The target is a YdhG-like domain-containing protein from Bacteroidota.

Target sequence: MNNQVTEYIENAPIEQKEMMKIIRELIHQNVPNLIEEFKWNRPVFKTTKDFAYFQVNKNYLTLGFSMDIDKIIDPKNKLEGTGKTMRHIKLKHTTEIDRTELKTWFLAITNN

Starting minibinder sequence: MSKEEARKQFREMFASLSPEQKEEVKELLRALRALRRGEPYFDSLSPAKKEFVRDLLAAIEARDFRQAHFIVMAGGYDLDYDQVEAIARQFLAE

A model of the two together, with the target as the first chain:
Amino acid sequence: MNNQVTEYIENAPIEQKEMMKIIRELIHQNVPNLIEEFKWNRPVFKTTKDFAYFQVNKNYLTLGFSMDIDKIIDPKNKLEGTGKTMRHIKLKHTTEIDRTELKTWFLAITNN
Amino acid sequence: MSKEEARKQFREMFASLSPEQKEEVKELLRALRALRRGEPYFDSLSPAKKEFVRDLLAAIEARDFRQAHFIVMAGGYDLDYDQVEAIARQFLAE
């Protein structure tokens, strides 16, 4: 656990804080050899390469992904962005977190 | 890709941008150029911005445009992969 990432999460508004705690734990549970960094004023998650980041906004949390979109299953069309290599989601409440969906995405991003 | 092709791709991409995006691209290029050239403008940037520009420059020089795109997006810019690649190739052509 990176102390600067912990501090970023603990200083966030309550809803964004709780969402980041949930997602952080989910990443640790599903991504072996995970490294947490704090850079560019953001939590960044990596293995051999950077694959995800958090951005706290006033009323929502952005979770960004580096992903091969052709290999990603998103039947509910939640992923935002254009092109083939980056997507993000914007989350307002902890009830919007679909753990099975996120687990699937993190596994697809990191298991190659 | 030739320098002329890189400049043409950049001009076409830049012409298609919103005014706000044009300012973002100008800011990125100014910072990257200042770092490469050792200009005082780079020293005036915040520590976090310096780190961002250094990491972006390293990705561009390695021609890791996927990583360059990640850095740009995580740093708060709204640019797609093709736009980032065009910026990177323009910078490399200089």

All structures and binding outcomes here come from computation, not measurement.

## Design 1

Problem: How does the starting binder respond to p.Phe52Met and p.Asp55Tyr in helix 4, plus p.Gln67His and p.Ala74Val in helix 5?

Solution: Predicted binding is sharply reduced, and the binder cannot be placed reliably. In the parent, Phe52, Asp55 and Ala74 all lie against target Trp40. Asp55 also hydrogen-bonds to it, as Gln67 does to target Asp50. Crowding or lost hydrogen bonds may be responsible, but no single swap can be blamed.

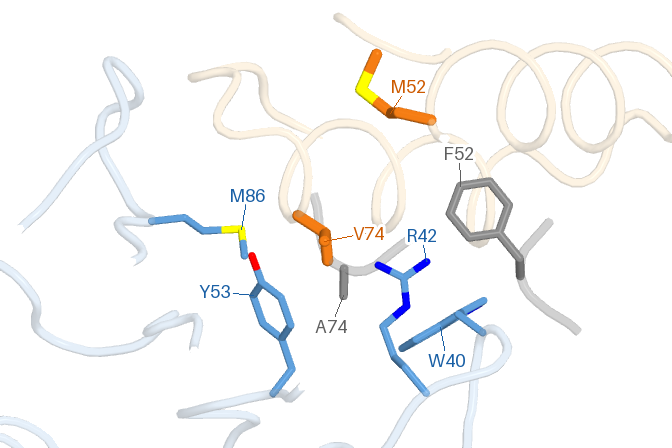
The swaps p.Ala74Val and p.Phe52Met near target Trp40, Arg42 and Tyr53, with old side chains gray, new ones orange and target residues blue. These views use one predicted model apiece and draw its polar contacts as dashes; the text goes by what most predictions agree on, which may be fewer bonds.

## Design 2

Problem: What does p.Ala48Arg, in helix 4, do alone?

Solution: It is predicted to be very harmful. The parent's Ala48 only grazes target Asn41, yet arginine leaves no dependable model of the complex. A long, positive side chain may be hard to accommodate in a loop flanked by target Lys39 and Arg42.

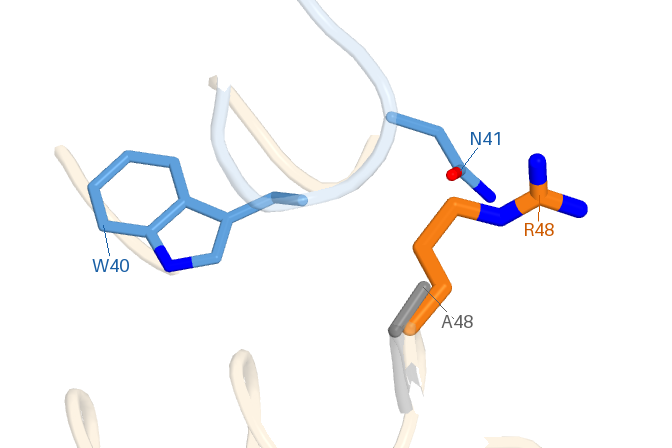
The swap p.Ala48Arg, overlaid on the parent's pose, beside target Trp40 and Asn41.

## Design 3

Problem: What follows from p.Phe70Trp and p.Ile71Met in helix 5, p.Asp80Glu in the next loop and p.Tyr81Phe in helix 6?

Solution: The design is far inferior by the score, with an uncertain binding position. The parent's Phe70 nestles among target Trp40, Val44, Asp50, Phe51, Ala52, Tyr53, Ser66 and Met86, and Ile71 adjoins the same Trp40. Binder Asp80 and Tyr81 hardly reach the target. Tryptophan may overfill the hydrophobic pocket, although it is not tested alone.

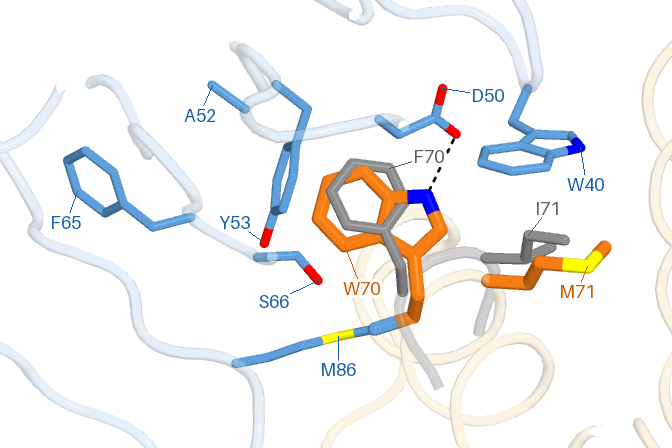
The swaps p.Phe70Trp and p.Ile71Met among target residues including Trp40, Tyr53 and Met86.

## Design 4

Problem: How do p.Glu51Val and p.Asp55Ile in helix 4 fare with p.Met73Gly and p.Ala74Ile in helix 5?

Solution: Predicted affinity is much lower, and no credible arrangement emerges. In the parent, Glu51 and Asp55 hydrogen-bond to target Trp40, which valine and isoleucine side chains cannot do. Glycine removes the side chain that met target Met86, while isoleucine adds bulk where Ala74 met target Trp40 and Tyr53. Any of these could contribute.

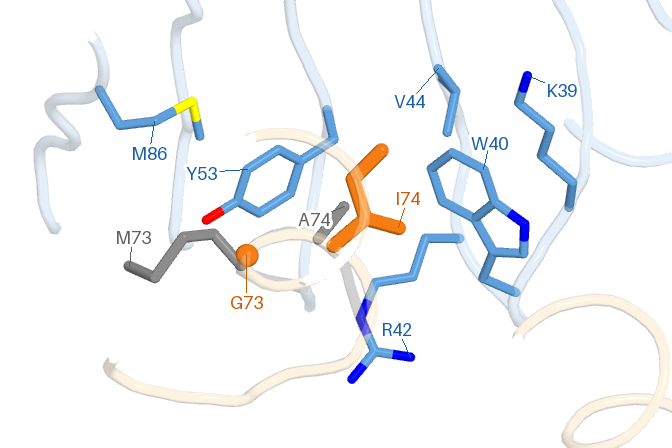
The swaps p.Ala74Ile and p.Met73Gly, overlaid on the parent's pose, near target Trp40, Tyr53 and Met86.

## Design 5

Problem: What is the effect of p.Arg66Pro in helix 5?

Solution: Predicted binding is essentially unchanged, and the starting design remains the parent. Binder Arg66 makes a salt bridge with target Asp68, hydrogen-bonds to target Ser66 and rests on target Thr85. Proline keeps none of this, suggesting that these contacts add little, perhaps because water competes for the polar groups.

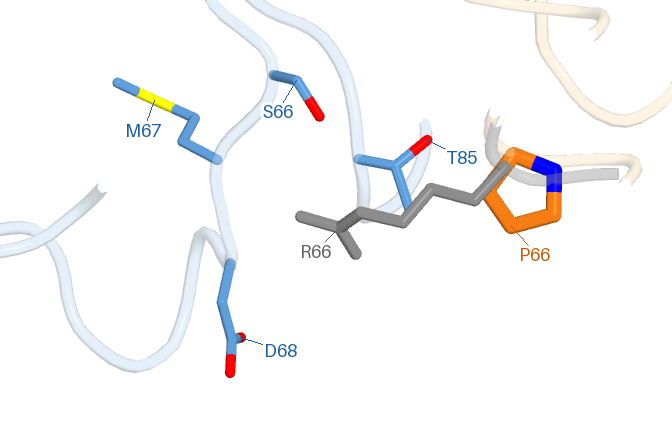
The swap p.Arg66Pro beside target Ser66, Asp68 and Thr85.

## Design 6

Problem: What comes of combining p.Phe52Leu in helix 4, p.Ala74Met and p.Gly75Ser in helix 5, and p.Asp80Pro in the following loop?

Solution: This is a far poorer predicted binder, whose placement is unresolved. The parent's Phe52 and Ala74 both contact target Trp40, whereas Gly75 and Asp80 merely brush target Arg42 and Thr82, respectively. Methionine could crowd the interface, or losing glycine could strain the helix end; the causes cannot be separated.

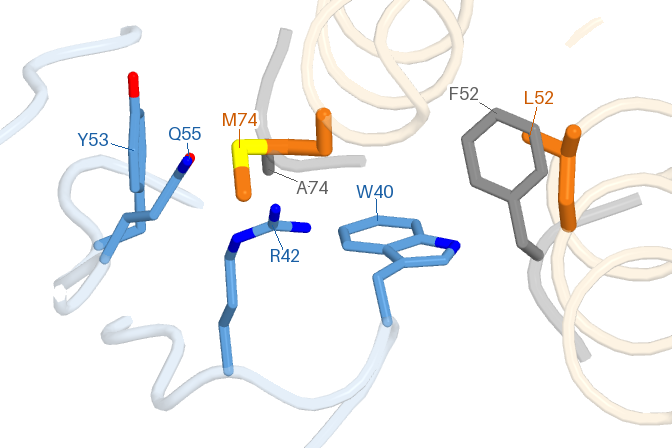
The swaps p.Ala74Met and p.Phe52Leu near target Trp40, Arg42 and Tyr53.

## Design 7

Problem: What happens with p.Met73Val in helix 5?

Solution: Predicted binding is improved, and this design becomes the parent. Both the old and new side chains lie against target Met86, so the contacts do not explain the gain. A compact, less flexible hydrophobic group may simply fit there more easily.

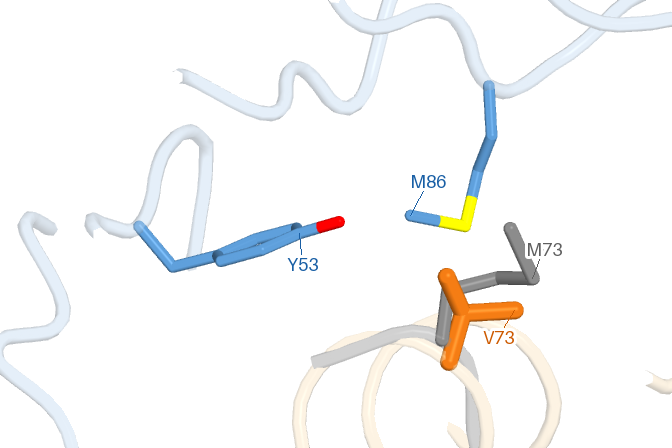
The swap p.Met73Val near target Tyr53 and Met86.

## Design 8

Problem: How does p.Gly76Tyr, in the loop after helix 5, compare with the new parent?

Solution: It is inferior by the score. Binder Gly76 skims target Arg42, and tyrosine makes only glancing contact with target Trp40, Asn41 and Arg42. The ring gains little packing, and the loop may miss the backbone freedom of glycine.

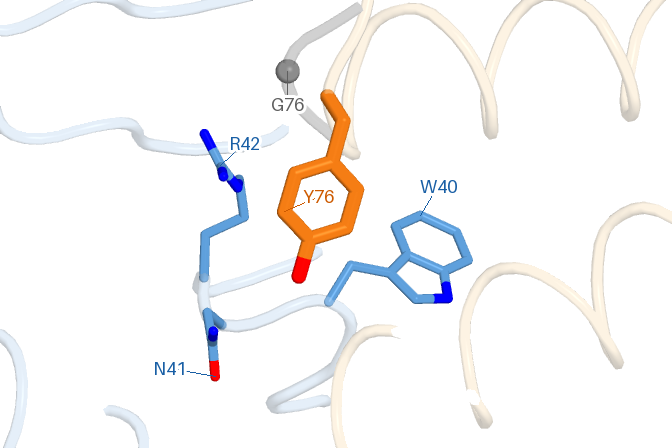
The swap p.Gly76Tyr beside target Trp40, Asn41 and Arg42.

## Design 9

Problem: What does p.His69Tyr do in helix 5?

Solution: Predicted affinity is much lower. In this parent, His69 rests against target Met86. Tyrosine touches both target Met86 and Thr85, and binder Tyr81 gains contact with target Lys84. Added contacts do not account for a loss, though the larger ring may sit awkwardly against this target loop.

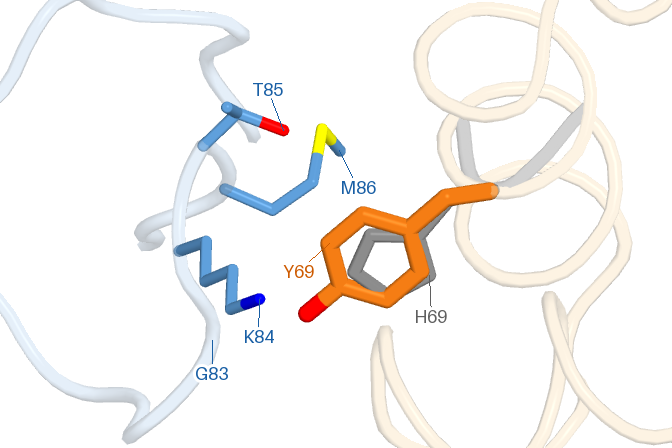
The swap p.His69Tyr beside target Lys84, Thr85 and Met86.

## Design 10

Problem: What does p.His69Asn do at the same position?

Solution: The swap is predicted to be helpful and is carried forward. Asparagine trades histidine's contact with target Met86 for a hydrogen bond to target Thr85, suggesting that a small polar group suits this spot better than a ring. Binder Tyr81 again meets target Lys84, but it also does so in design 9, so that contact alone cannot explain the gain.

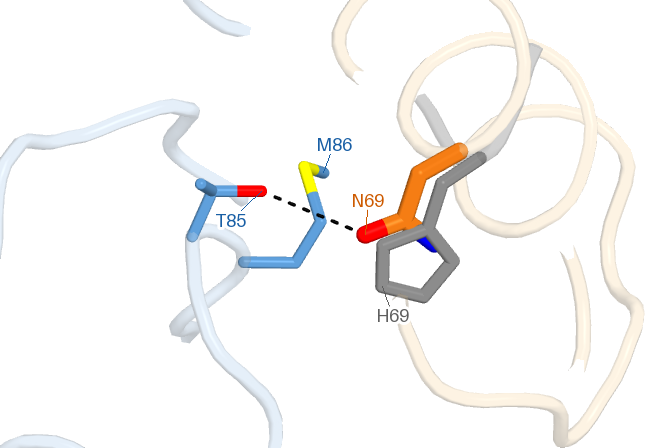
The swap p.His69Asn beside target Thr85 and Met86.

## Design 11

Problem: What is the consequence of p.Ser16Ala in helix 1?

Solution: The design is level with the parent by the score and is not kept. Neither serine nor alanine maintains contact with the target, consistent with a position outside the interface.

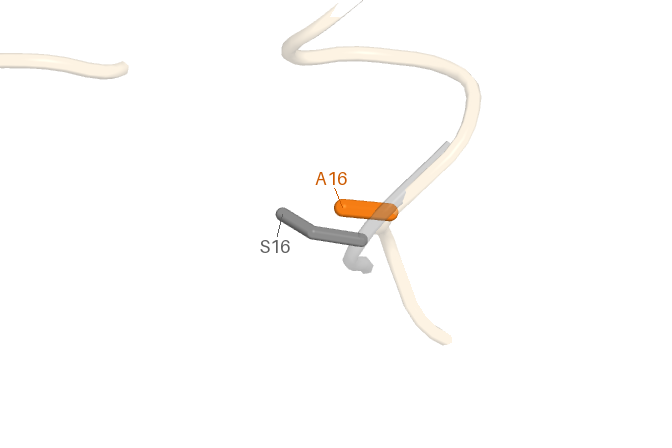
The swap p.Ser16Ala, with no target residue near enough to draw.

## Design 12

Problem: How does p.Glu51Gln, in helix 4, affect the prediction?

Solution: It is predicted to be harmless but brings no gain, so Glu51 stays. Glutamine still lies along target Lys39 but loses glutamate's hydrogen bond to the backbone of target Trp40. Elsewhere, binder Asp64 gains a salt bridge with target Lys49. Either the lost bond matters little or the new pairing offsets it.

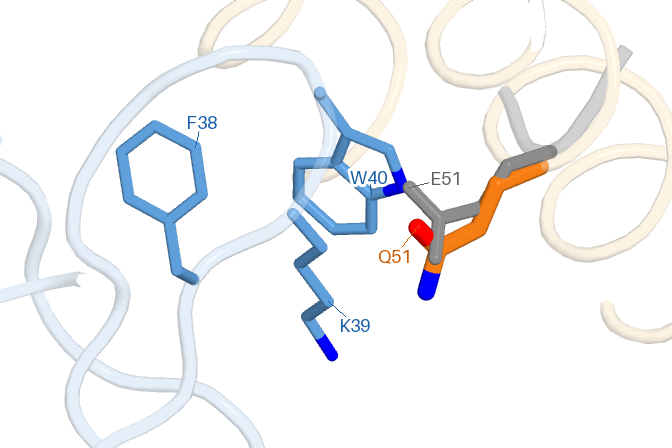
The swap p.Glu51Gln beside target Phe38, Lys39 and Trp40.

## Design 13

Problem: What results from p.Glu24Gln and p.Val25Ala in helix 2, together with p.Ala48Thr and p.Phe52Ile in helix 4?

Solution: This is a better predicted binder, and all four swaps enter the parent. Where Ala48 scarcely reached target Asn41, threonine sits against both target Asn41 and Trp40. Binder Ile52 preserves phenylalanine's contact with that tryptophan, while positions 24 and 25 stay clear of the target. Closer packing around Trp40 is a plausible explanation, but no swap is isolated.

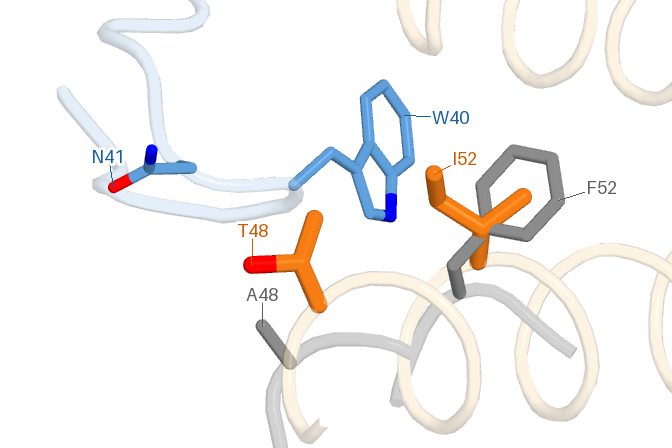
The swaps p.Ala48Thr and p.Phe52Ile beside target Trp40 and Asn41.

## Design 14

Problem: How does this parent respond to p.Arg66Lys in helix 5?

Solution: Predicted affinity is about the same, so arginine is retained. Lysine keeps the contact with target Thr85 but loses the bonds to target Ser66 and Asp68, while binder Asp64 pairs with target Lys49. As with proline, arginine's polar contacts appear dispensable.

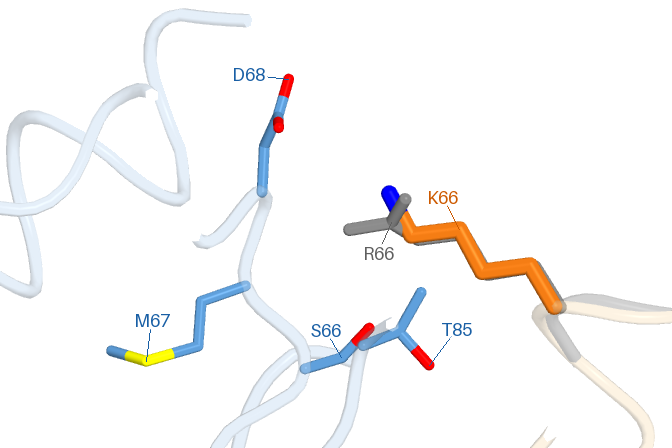
The swap p.Arg66Lys near target Ser66, Asp68 and Thr85.

## Design 15

Problem: What do p.Arg66Glu, p.Phe70Met and p.Ala74Val in helix 5 do alongside p.Tyr81Ser in helix 6?

Solution: Predicted binding is reduced. Binder Met70 keeps only part of phenylalanine's pocket, losing target Val44, Phe51, Ala52 and Tyr53. Binder Glu66 exchanges arginine's polar bonds for a salt bridge with target Lys49, and Val74 lies against target Trp40, Arg42 and Tyr53. Binder Ser81 hardly reaches target Lys84, and Thr48 loses its contact with target Trp40. The underfilled pocket is a likely contributor, though unproven.

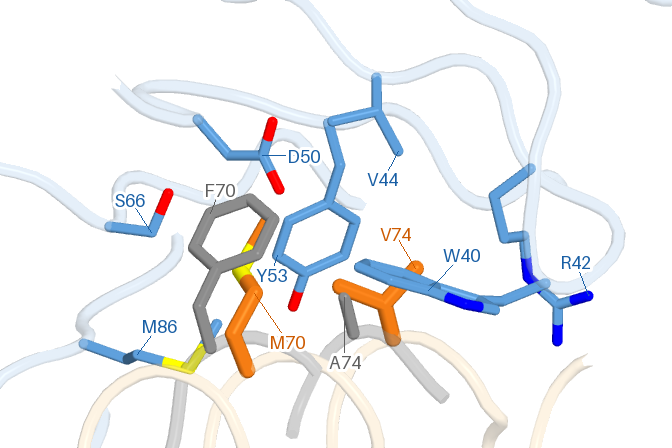
The swaps p.Phe70Met and p.Ala74Val among target residues including Trp40, Val44, Tyr53 and Met86.

## Design 16

Problem: How does p.Asp55Asn in helix 4 combine with p.Phe70Tyr, p.Ile71Met and p.Val73Ile in helix 5?

Solution: The set is predicted to be very harmful, leaving no trustworthy binding geometry. In the parent, Asp55, Phe70 and Ile71 all contact target Trp40, and Val73 meets target Met86. Each swap looks conservative, but an extra hydroxyl or a longer side chain may not fit a snug surface. Design 3 also combines Met71 with a larger ring at 70, so those effects remain entangled.

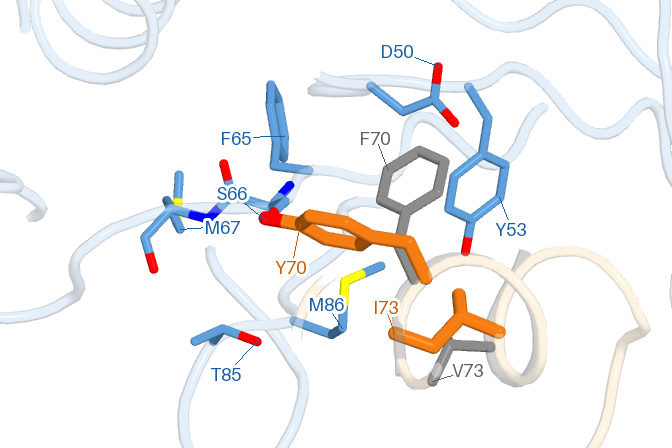
The swaps p.Phe70Tyr and p.Val73Ile, overlaid on the parent's pose, near target Asp50, Tyr53 and Met86.

## Design 17

Problem: What does p.Ala74Val, in helix 5, do by itself?

Solution: Predicted binding is effectively unchanged, and the parent stands. Valine keeps alanine's contacts with target Trp40 and Tyr53, and leans on target Arg42 where alanine made a backbone hydrogen bond. There seems to be room for slightly more bulk, which suggests that the loss in design 15 involves its other swaps.

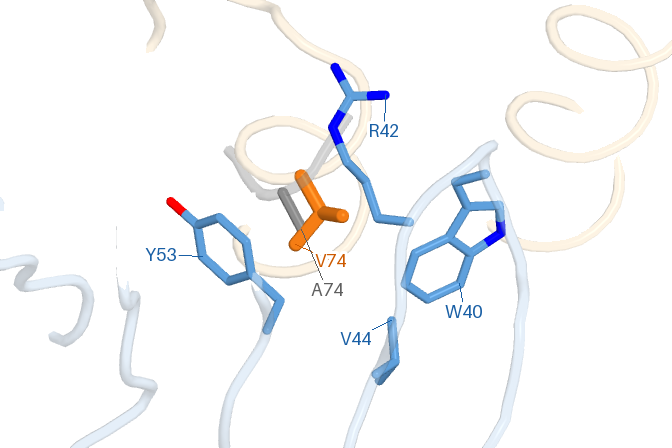
The swap p.Ala74Val near target Trp40, Arg42, Val44 and Tyr53.

## What this target wants from a binder

Design 13 is the best overall and is far superior to the start by the score. It carries p.Glu24Gln, p.Val25Ala, p.Ala48Thr, p.Phe52Ile, p.His69Asn and p.Met73Val, and its interface is modelled with confidence.

Final sequence: MSKEEARKQFREMFASLSPEQKEQAKELLRALRALRRGEPYFDSLSPTKKEIVRDLLAAIEARDFRQANFIVVAGGYDLDYDQVEAIARQFLAE

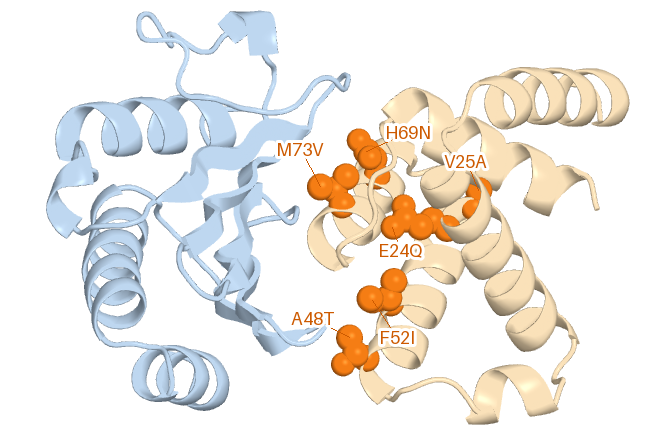
The whole final complex, with the target pale blue, the binder pale orange and side chains that differ from the start as orange spheres.

The predictions favor a binder whose helices 4 and 5 surround target Trp40. Binder Thr48, Ile52, Ile71 and Ala74 supply close packing, while Glu51 and Asp55 add hydrogen bonds. Binder Phe70 makes the broadest contact, joining that tryptophan to the neighboring strands. Every design replacing it fares worse, though always with other swaps present.

Beside target Thr85 and Met86, the predictions favor modest side chains: a small hydrogen-bonding asparagine at binder position 69 and a compact hydrophobic valine at 73. Around these, binder Gln67 hydrogen-bonds to target Asp50, and binder Tyr81 and Asp82 engage target Lys84, although their individual value is untested.

Binder position 66 is permissive despite its salt bridge, 51 accepts glutamine and 74 accepts valine. The predictions argue against arginine at 48, tyrosine at 69 or 76, and changing several of the residues around target Trp40 to bulkier ones at once. On this surface, they favor a close fit over larger side chains or additional contacts.